The target was a DUF386 domain-containing protein from Gammaproteobacteria. The site lay across several beta strands and their adjoining loops, and the binder was a nanobody.

Target sequence: MITGNLSTLTMATLPPVLAGLLARPEHRLAALQARDDGRIQPEGESWFCTLSPACTAPAETRHTEFHRQYLDIQILLTGEEIVHFSCADARNQQAEERKPDLFIVDQPQLPHSVRLQPGDFVIFYPGEAHQALCAAGEAAAVRKSVFKIPLAMLESRA

Starting nanobody: EVQLLESGGGEVQPGGSLRLSCAASGFTSSLPAVHWYRQAPGKQREWVSTIIIGDVTRYASSVKGRFTISRDNAKNTLYLQMSSLRAEDTAVYYCAKASHYGSTIDDLDYWGQGTLVTVKP

Predicted structure:
Amino acid sequence: MITGNLSTLTMATLPPVLAGLLARPEHRLAALQARDDGRIQPEGESWFCTLSPACTAPAETRHTEFHRQYLDIQILLTGEEIVHFSCADARNQQAEERKPDLFIVDQPQLPHSVRLQPGDFVIFYPGEAHQALCAAGEAAAVRKSVFKIPLAMLESRA
Amino acid sequence: EVQLLESGGGEVQPGGSLRLSCAASGFTSSLPAVHWYRQAPGKQREWVSTIIIGDVTRYASSVKGRFTISRDNAKNTLYLQMSSLRAEDTAVYYCAKASHYGSTIDDLDYWGQGTLVTVKP
Repeated sequence: MITGNLSTLTMATLPPVLAGLLARPEHRLAALQARDDGRIQPEGESWFCTLSPACTAPAETRHTEFHRQYLDIQILLTGEEIVHFSCADARNQQAEERKPDLFIVDQPQLPHSVRLQPGDFVIFYPGEAHQALCAAGEAAAVRKSVFKIPLAMLESRA
Repeated sequence: EVQLLESGGGEVQPGGSLRLSCAASGFTSSLPAVHWYRQAPGKQREWVSTIIIGDVTRYASSVKGRFTISRDNAKNTLYLQMSSLRAEDTAVYYCAKASHYGSTIDDLDYWGQGTLVTVKP
């Protein structure tokens, strides 16, 4: 798990591939905030990004999930969000694959949390359980950008 | 079984108006976030509008000021009021919802069959 802010990328000590991706001008906070919602996958890229409004909810109503194939870069664009998470590997825990690469954990144990403000991001590697869209008070509107990065993209070293 | 059914499409002259409806069934809870998308012939689906909790609304830049999204939670129905229609608005219009709370387009598991809107040239 890595957390940081788009305005101070070098402080997050990102893998070079992720640092380069987030440093692109079209991925700066103001550019993402101005962009229409929907899916973005530039031609020839193996990663994709989605921008969407969302609703926060009480943590007890939120699913806990992990992935096996994709790394998540979750960026808060507007509003406020709490994300609960674990640094333990959840891939051996009881979980239901609700759809491709989305595993819902049956009995989550999430000892950590981060409160996100606009421009903050959190990165979850495959196996890191997380519970996003938790309310930082009452349920409220937010807007998010989520990058899905195939693990193979990080393993390229040619 | 979750089902979404769009209606209200048709032919209209430039500058005209239409109101689209999306009836939702098979849900056991209210619709916290629902979306309109459209697909013109030969193009990818594009986002049009979203309504979320507290009636917070968002619009694509191409439709802002011309389209209004609304919903009736008691009837599980989503609406899209379209005005000042243009030829580029010709598309099949879809409503969509995720299987879990607050998802992005890639998490949208429930789509309607679509309703065709044709704006005559």

At the start, the nanobody's CDR2 loop covered a nonpolar patch formed by target Pro53, Cys55 and Ala141. Its CDR3 loop reached toward the basic target residues Arg39, Arg62 and Lys99, while its framework met target Asp36 and Asp37. All structures and effects on binding described here were judgments from a structure prediction model, not measurements. Each step mutated the incumbent, meaning the best design up to that point.

## Step 1: positions 35 and 52

The mutations were histidine 35 to glutamine in CDR1 and isoleucine 52 to arginine in CDR2. His35 had grazed target Ser52, while Ile52 rested on target Pro53 and Ala141. Computed binding went down, and the starting design stayed. No reliable pose emerged, but a charge may have been unwelcome on that nonpolar patch.

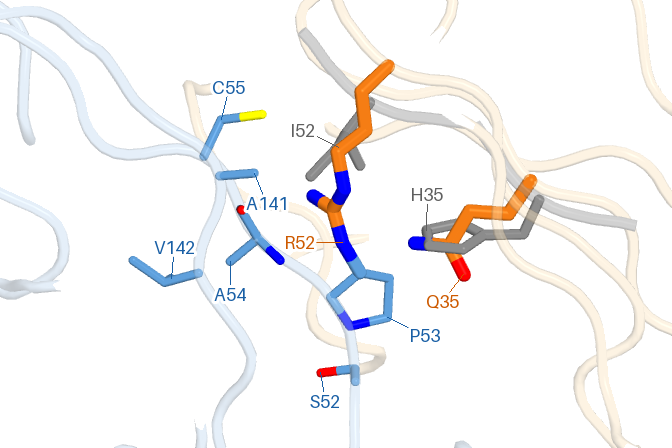
Isoleucine 52 to arginine and histidine 35 to glutamine, with old side chains gray, new ones orange, and target residues including Ser52, Pro53 and Ala141 blue. The close-ups each come from a single predicted structure, whose polar contacts are dashed; a bond that most other predictions lack is treated as absent in the text.

## Step 2: positions 101 and 109

In CDR3, tyrosine 101 went to arginine and aspartate 109 to tyrosine. Tyr101 had touched target Cys55 and Ala57 and made a backbone hydrogen bond to target Arg62; Asp109 formed a salt bridge with target Lys99. The variant came out behind in the prediction. Its placement was uncertain, though extra positive charge plausibly suited this basic region poorly.

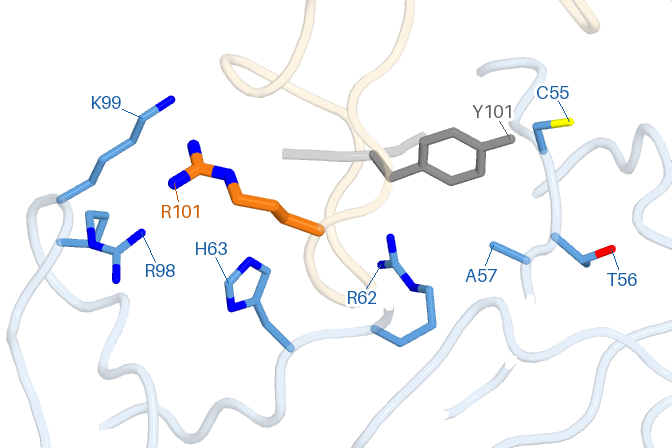
Tyrosine 101 to arginine, with target Cys55, Ala57 and Arg62.

## Step 3: positions 52 and 103

Isoleucine 52 to leucine was paired with serine 103 to glutamate in CDR3. Ile52 had contacted target Pro53 and Ala141, and Ser103 made a backbone hydrogen bond to target Ser52. Computed binding rose sharply, making this the incumbent.

Leu52 kept the old contacts and added target Cys55, while Glu103 formed a salt bridge with target Arg62 and a hydrogen bond with target His63. Nearby, binder Ile105 picked up a backbone hydrogen bond to target Ser52. Better nonpolar fit, charge pairing or both could explain the gain.

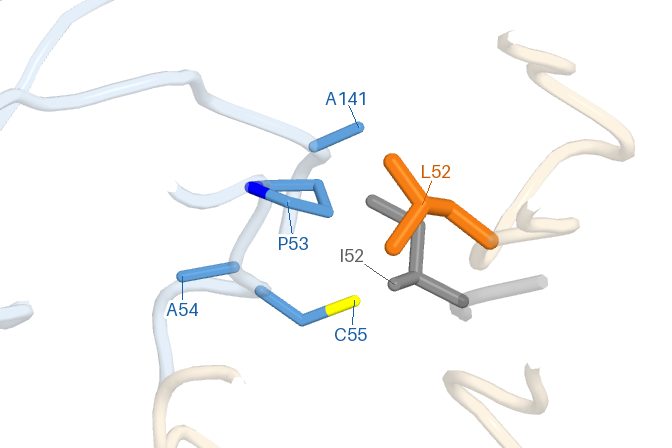
Isoleucine 52 to leucine, with target Pro53, Cys55 and Ala141.

## Step 4: positions 56 and 101

Valine 56 in CDR2 changed to phenylalanine, and tyrosine 101 to serine. They had lain against target Ala141 and Ala57, respectively. The pair was predicted to be very damaging. Phe56 only brushed target Ala141, and Ser101 kept the backbone bond to target Arg62 without the tyrosine's packing. Poorer fit at either position may have been responsible.

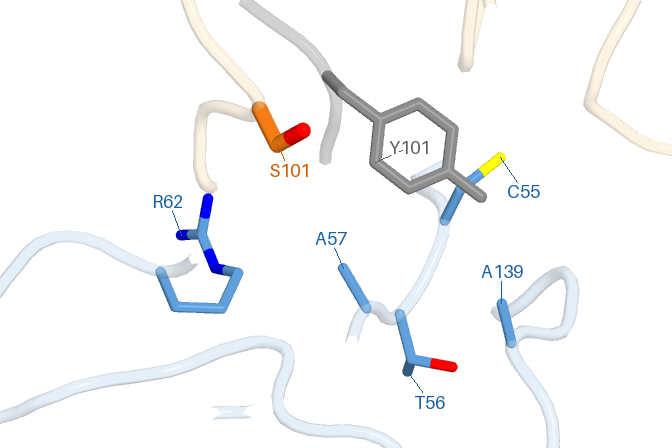
Tyrosine 101 to serine, with target Ala57 and Arg62.

## Step 5: positions 52 and 53

Next came leucine 52 to tryptophan and isoleucine 53 to arginine. Together these CDR2 neighbors had covered target Pro53, Cys55 and Ala139 through Ala141. The result fell far behind in the prediction, with no dependable pose. A surface of small nonpolar residues probably accommodated the bulk or the charge badly.

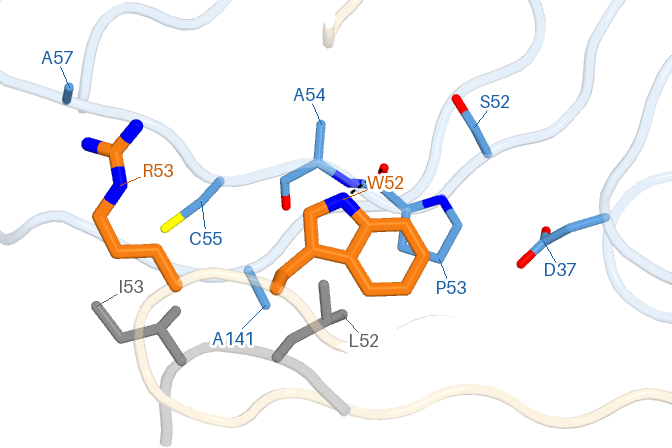
Leucine 52 to tryptophan and isoleucine 53 to arginine, with target Pro53, Cys55 and Ala141.

## Step 6: positions 52 and 105

Leucine 52, on the nonpolar patch, went to alanine, and isoleucine 105 in CDR3 to leucine. Ile105 had contacted target Asp37, Gly38, Thr50 and Ser52. This combination was computed to be unfavorable. Both new residues made only glancing contact, and binder Glu103 lost its salt bridge and hydrogen bond. Shortening residue 52 may have loosened the wider interface.

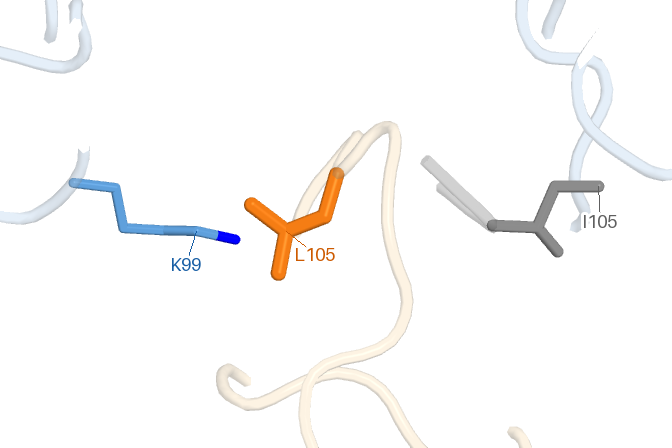
Isoleucine 105 to leucine, with target Lys99 and the old binder overlaid on the new pose.

## Step 7: positions 103 and 106

Glutamate 103 to phenylalanine accompanied aspartate 106 to serine. These CDR3 acids had formed salt bridges with target Arg62 and Arg39, respectively. Computed binding dropped steeply. The complex could not be modelled with confidence, but removing the partners of both arginines was a likely cause.

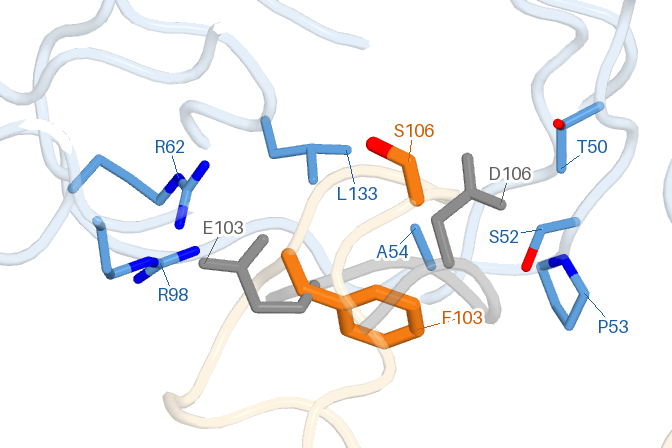
Glutamate 103 to phenylalanine and aspartate 106 to serine, with target Thr50, Arg62 and Leu133.

## Step 8: positions 50 and 52

In CDR2, threonine 50 changed to phenylalanine and leucine 52 to methionine. Both had pressed against target Pro53, with Leu52 also reaching target Cys55 and Ala141. The mutations were computed to be strongly unfavorable, and no trustworthy pose resulted. Crowding around the proline was one possible explanation.

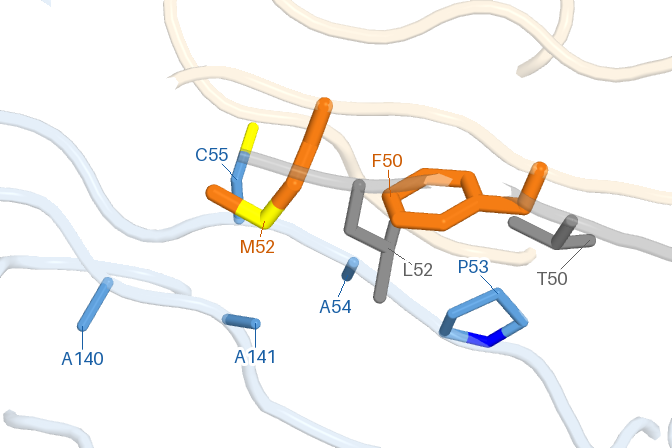
Leucine 52 to methionine and threonine 50 to phenylalanine, with target Pro53, Cys55 and Ala141.

## Step 9: positions 58 and 101

This step took arginine 58 in CDR2 to histidine and tyrosine 101 to leucine. Arg58 had formed a salt bridge with target Asp37 while lying near the like charge of target Arg143; Tyr101 touched target Ala57 and Arg62. The variant came out far behind in the prediction. Its pose was unresolved, though losing the bridge or the aromatic ring may have outweighed any relief from repulsion.

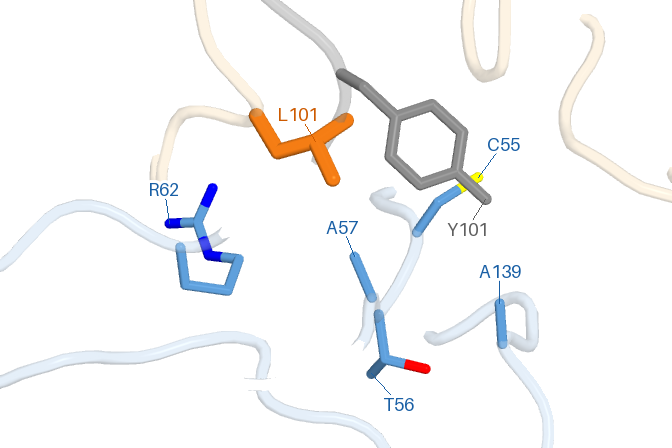
Tyrosine 101 to leucine, with target Ala57 and Arg62.

## Step 10: positions 56 and 58

Valine 56 to leucine was combined with arginine 58 to tyrosine. Val56 had met target Ala141, and Arg58 target Asp37 and Arg143. Computed binding went down a long way, leaving no convincing pose. As in step 9, the missing salt bridge was a reasonable suspect, although the accompanying mutation could also have mattered.

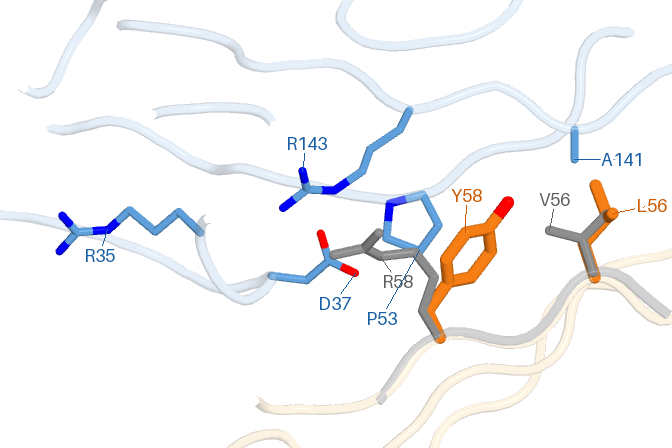
Arginine 58 to tyrosine and valine 56 to leucine, overlaid on the earlier design's pose, with target Asp37, Ala141 and Arg143.

## Step 11: positions 32 and 103

Proline 32 in CDR1 went to serine, and glutamate 103 to threonine. Pro32 had skimmed target Cys55, while Glu103 bonded to target Arg62 and His63. The change was predicted to be damaging. Ser32 remained peripheral, and Thr103 lay against target Pro53 instead. A short, neutral side chain presumably could not replace the charge pair.

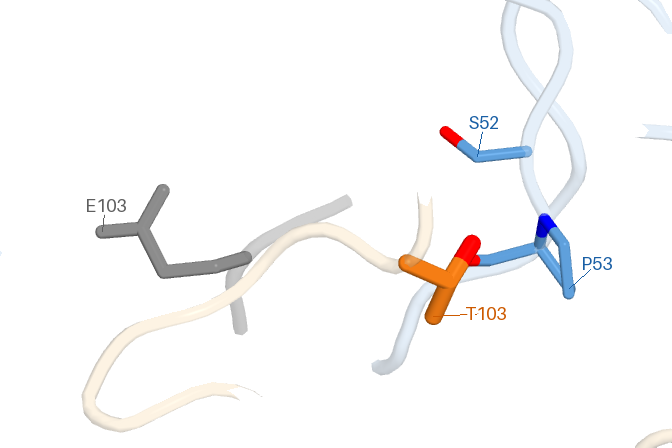
Glutamate 103 to threonine, with target Ser52 and Pro53 and the old binder overlaid on the new pose.

## Step 12: positions 101 and 106

The mutations were tyrosine 101 to arginine and aspartate 106 to asparagine. Tyr101 had contacted target Ala57 and Arg62, and Asp106 target Arg39 and Thr50. This design came out behind in the prediction.

Arg101 retained only the backbone bond to target Arg62. Asn106 still hydrogen-bonded to target Thr50 but lacked the salt bridge, and binder Glu103 lost its bridge too. Here again, a more positive CDR3 seemed a poor match for the target's arginines.

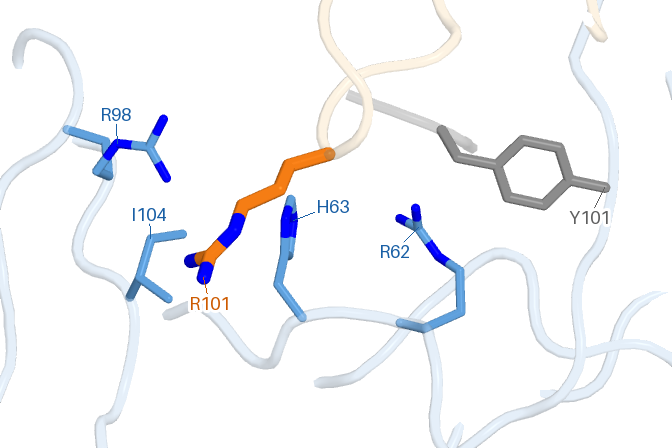
Tyrosine 101 to arginine, with target Arg62, His63 and Arg98 and the old binder overlaid on the new pose.

## Step 13: positions 32 and 105

Proline 32 changed to asparagine and isoleucine 105 to leucine. Pro32 had scarcely reached target Cys55, while Ile105 lay across target Asp37, Gly38, Thr50 and Ser52. The variant came out far ahead in the prediction and replaced the step 3 incumbent.

Asn32 stayed at the margin. Leu105 kept target Asp37 and the backbone bond to target Ser52, but traded target Gly38 and Thr50 for Pro53. Leucine's different branching may have fitted better, though an effect of Asn32 on loop shape could not be excluded. Since Leu105 also appeared in step 6, binder Ala52 became the likelier cause of that loss.

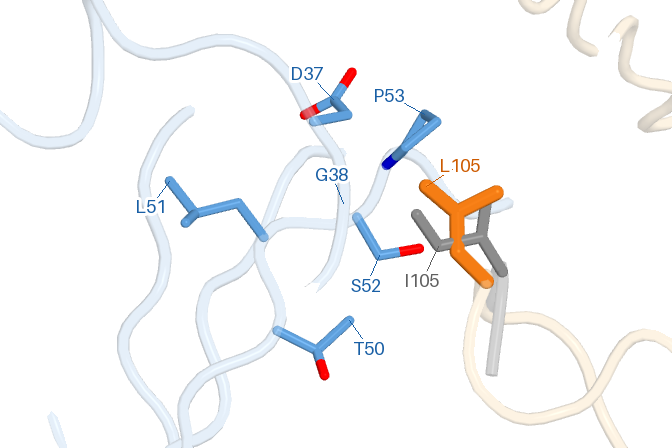
Isoleucine 105 to leucine, with target Asp37, Ser52 and Pro53.

## Step 14: positions 103 and 104

Within CDR3, glutamate 103 went to leucine and threonine 104 to glutamine. Glu103 had paired with target Arg62, and Thr104 rested on target Ser52. Computed binding fell heavily. Leu103 found target Leu133, Gln104 hardly touched target Lys148, and binder Leu105 lost its backbone bond. The new nonpolar contact apparently did not compensate for the lost polar ones.

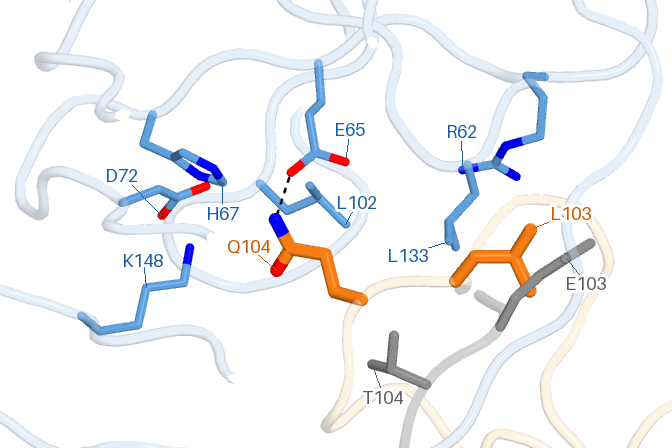
Glutamate 103 to leucine and threonine 104 to glutamine, with target Arg62, Leu133 and Lys148.

## Step 15: positions 32 and 52

Asparagine 32 to tyrosine came with leucine 52 to alanine. Asn32 had grazed target Cys55, whereas Leu52 covered target Pro53, Ala54, Cys55 and Ala141. The pair was predicted to be severely damaging. No reliable pose was available, but the result agreed with step 6 in suggesting that alanine was too small for this patch.

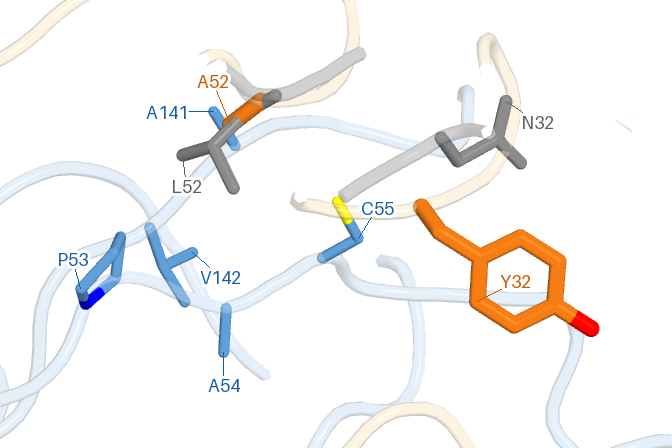
Leucine 52 to alanine and asparagine 32 to tyrosine, with target Pro53, Cys55 and Ala141.

## Step 16: positions 59 and 105

Tyrosine 59 in CDR2 changed to phenylalanine, and leucine 105 to arginine. Tyr59 had lightly touched target Asp36, while Leu105 sat against target Asp37, Ser52 and Pro53. The combination was computed to be highly unfavorable.

Phe59 remained marginal. Arg105 kept target Asp37 and hydrogen-bonded to the backbone of target Leu51, but gave up target Ser52 and Pro53, which was probably the greater cost.

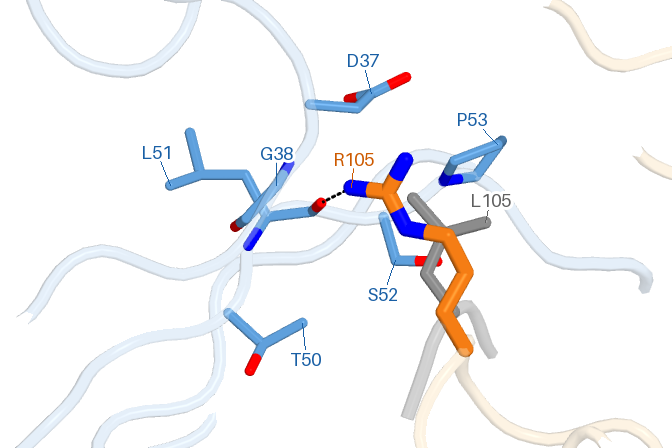
Leucine 105 to arginine, with target Asp37, Leu51, Ser52 and Pro53.

## Step 17: positions 33 and 99

Alanine 33 in CDR1 went to proline, and serine 99 in CDR3 to glycine. Ala33 had only brushed target Cys55, and Ser99 had no consistent target contact. Computed binding went up, and the variant became the incumbent.

Pro33 settled against target Ala54 and Cys55, Gly99 made no lasting contact, and binder Thr104 exchanged target Ser52 for Val146. The proline ring may have extended coverage of the nonpolar patch, although glycine could have helped by letting CDR3 adjust.

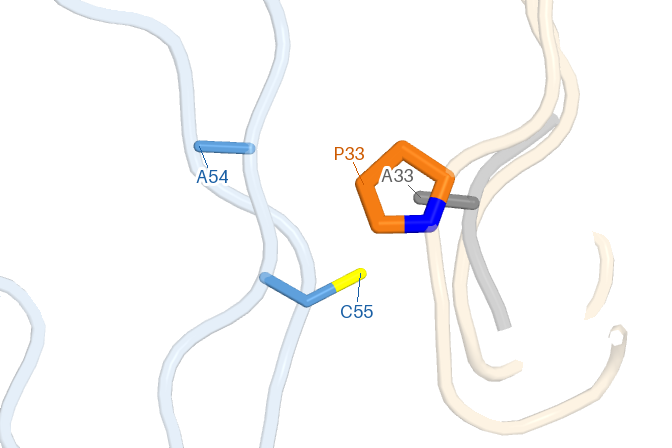
Alanine 33 to proline, with target Ala54 and Cys55.

## The resulting design

The step 17 design was the best overall, far ahead of the start in the prediction and with a confidently modelled interface. It carried forward Leu52 and Glu103, then Asn32 and Leu105, then Pro33 and Gly99.

Final nanobody: EVQLLESGGGEVQPGGSLRLSCAASGFTSSLNPVHWYRQAPGKQREWVSTILIGDVTRYASSVKGRFTISRDNAKNTLYLQMSSLRAEDTAVYYCAKAGHYGETLDDLDYWGQGTLVTVKP

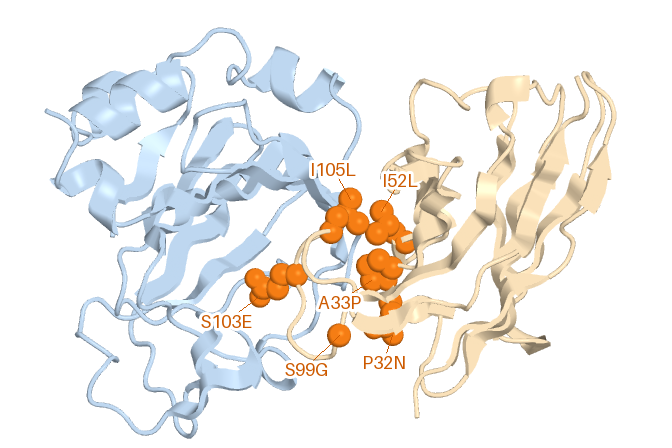
The whole final complex, with the target pale blue, the binder pale orange and side chains that differ from the start as orange spheres.

## What the predictions favored

Because mutations always came in pairs, preferences at single positions remained inferences. Over target Pro53 to Cys55 and Ala139 to Ala141, the predictions favored modest nonpolar side chains: binder Leu52, Ile53, Val56 and Pro33. Binder Leu105 joined that patch from CDR3 while holding a backbone hydrogen bond to target Ser52.

Around this core, they favored complementary charges. Binder Glu103, Asp106 and Asp109 paired with target Arg62, Arg39 and Lys99, respectively, and binder Arg58 with target Asp37. Binder Tyr101, which ended against target His63, Arg98 and Ile104, also seemed worth keeping, since every variant replacing it lost computed binding.

The binder changes to avoid, by these predictions, were large aromatics at 50, 52 or 56, alanine at 52, arginine at 52, 53, 101 or 105, and removal of Arg58 or any of those CDR3 acids.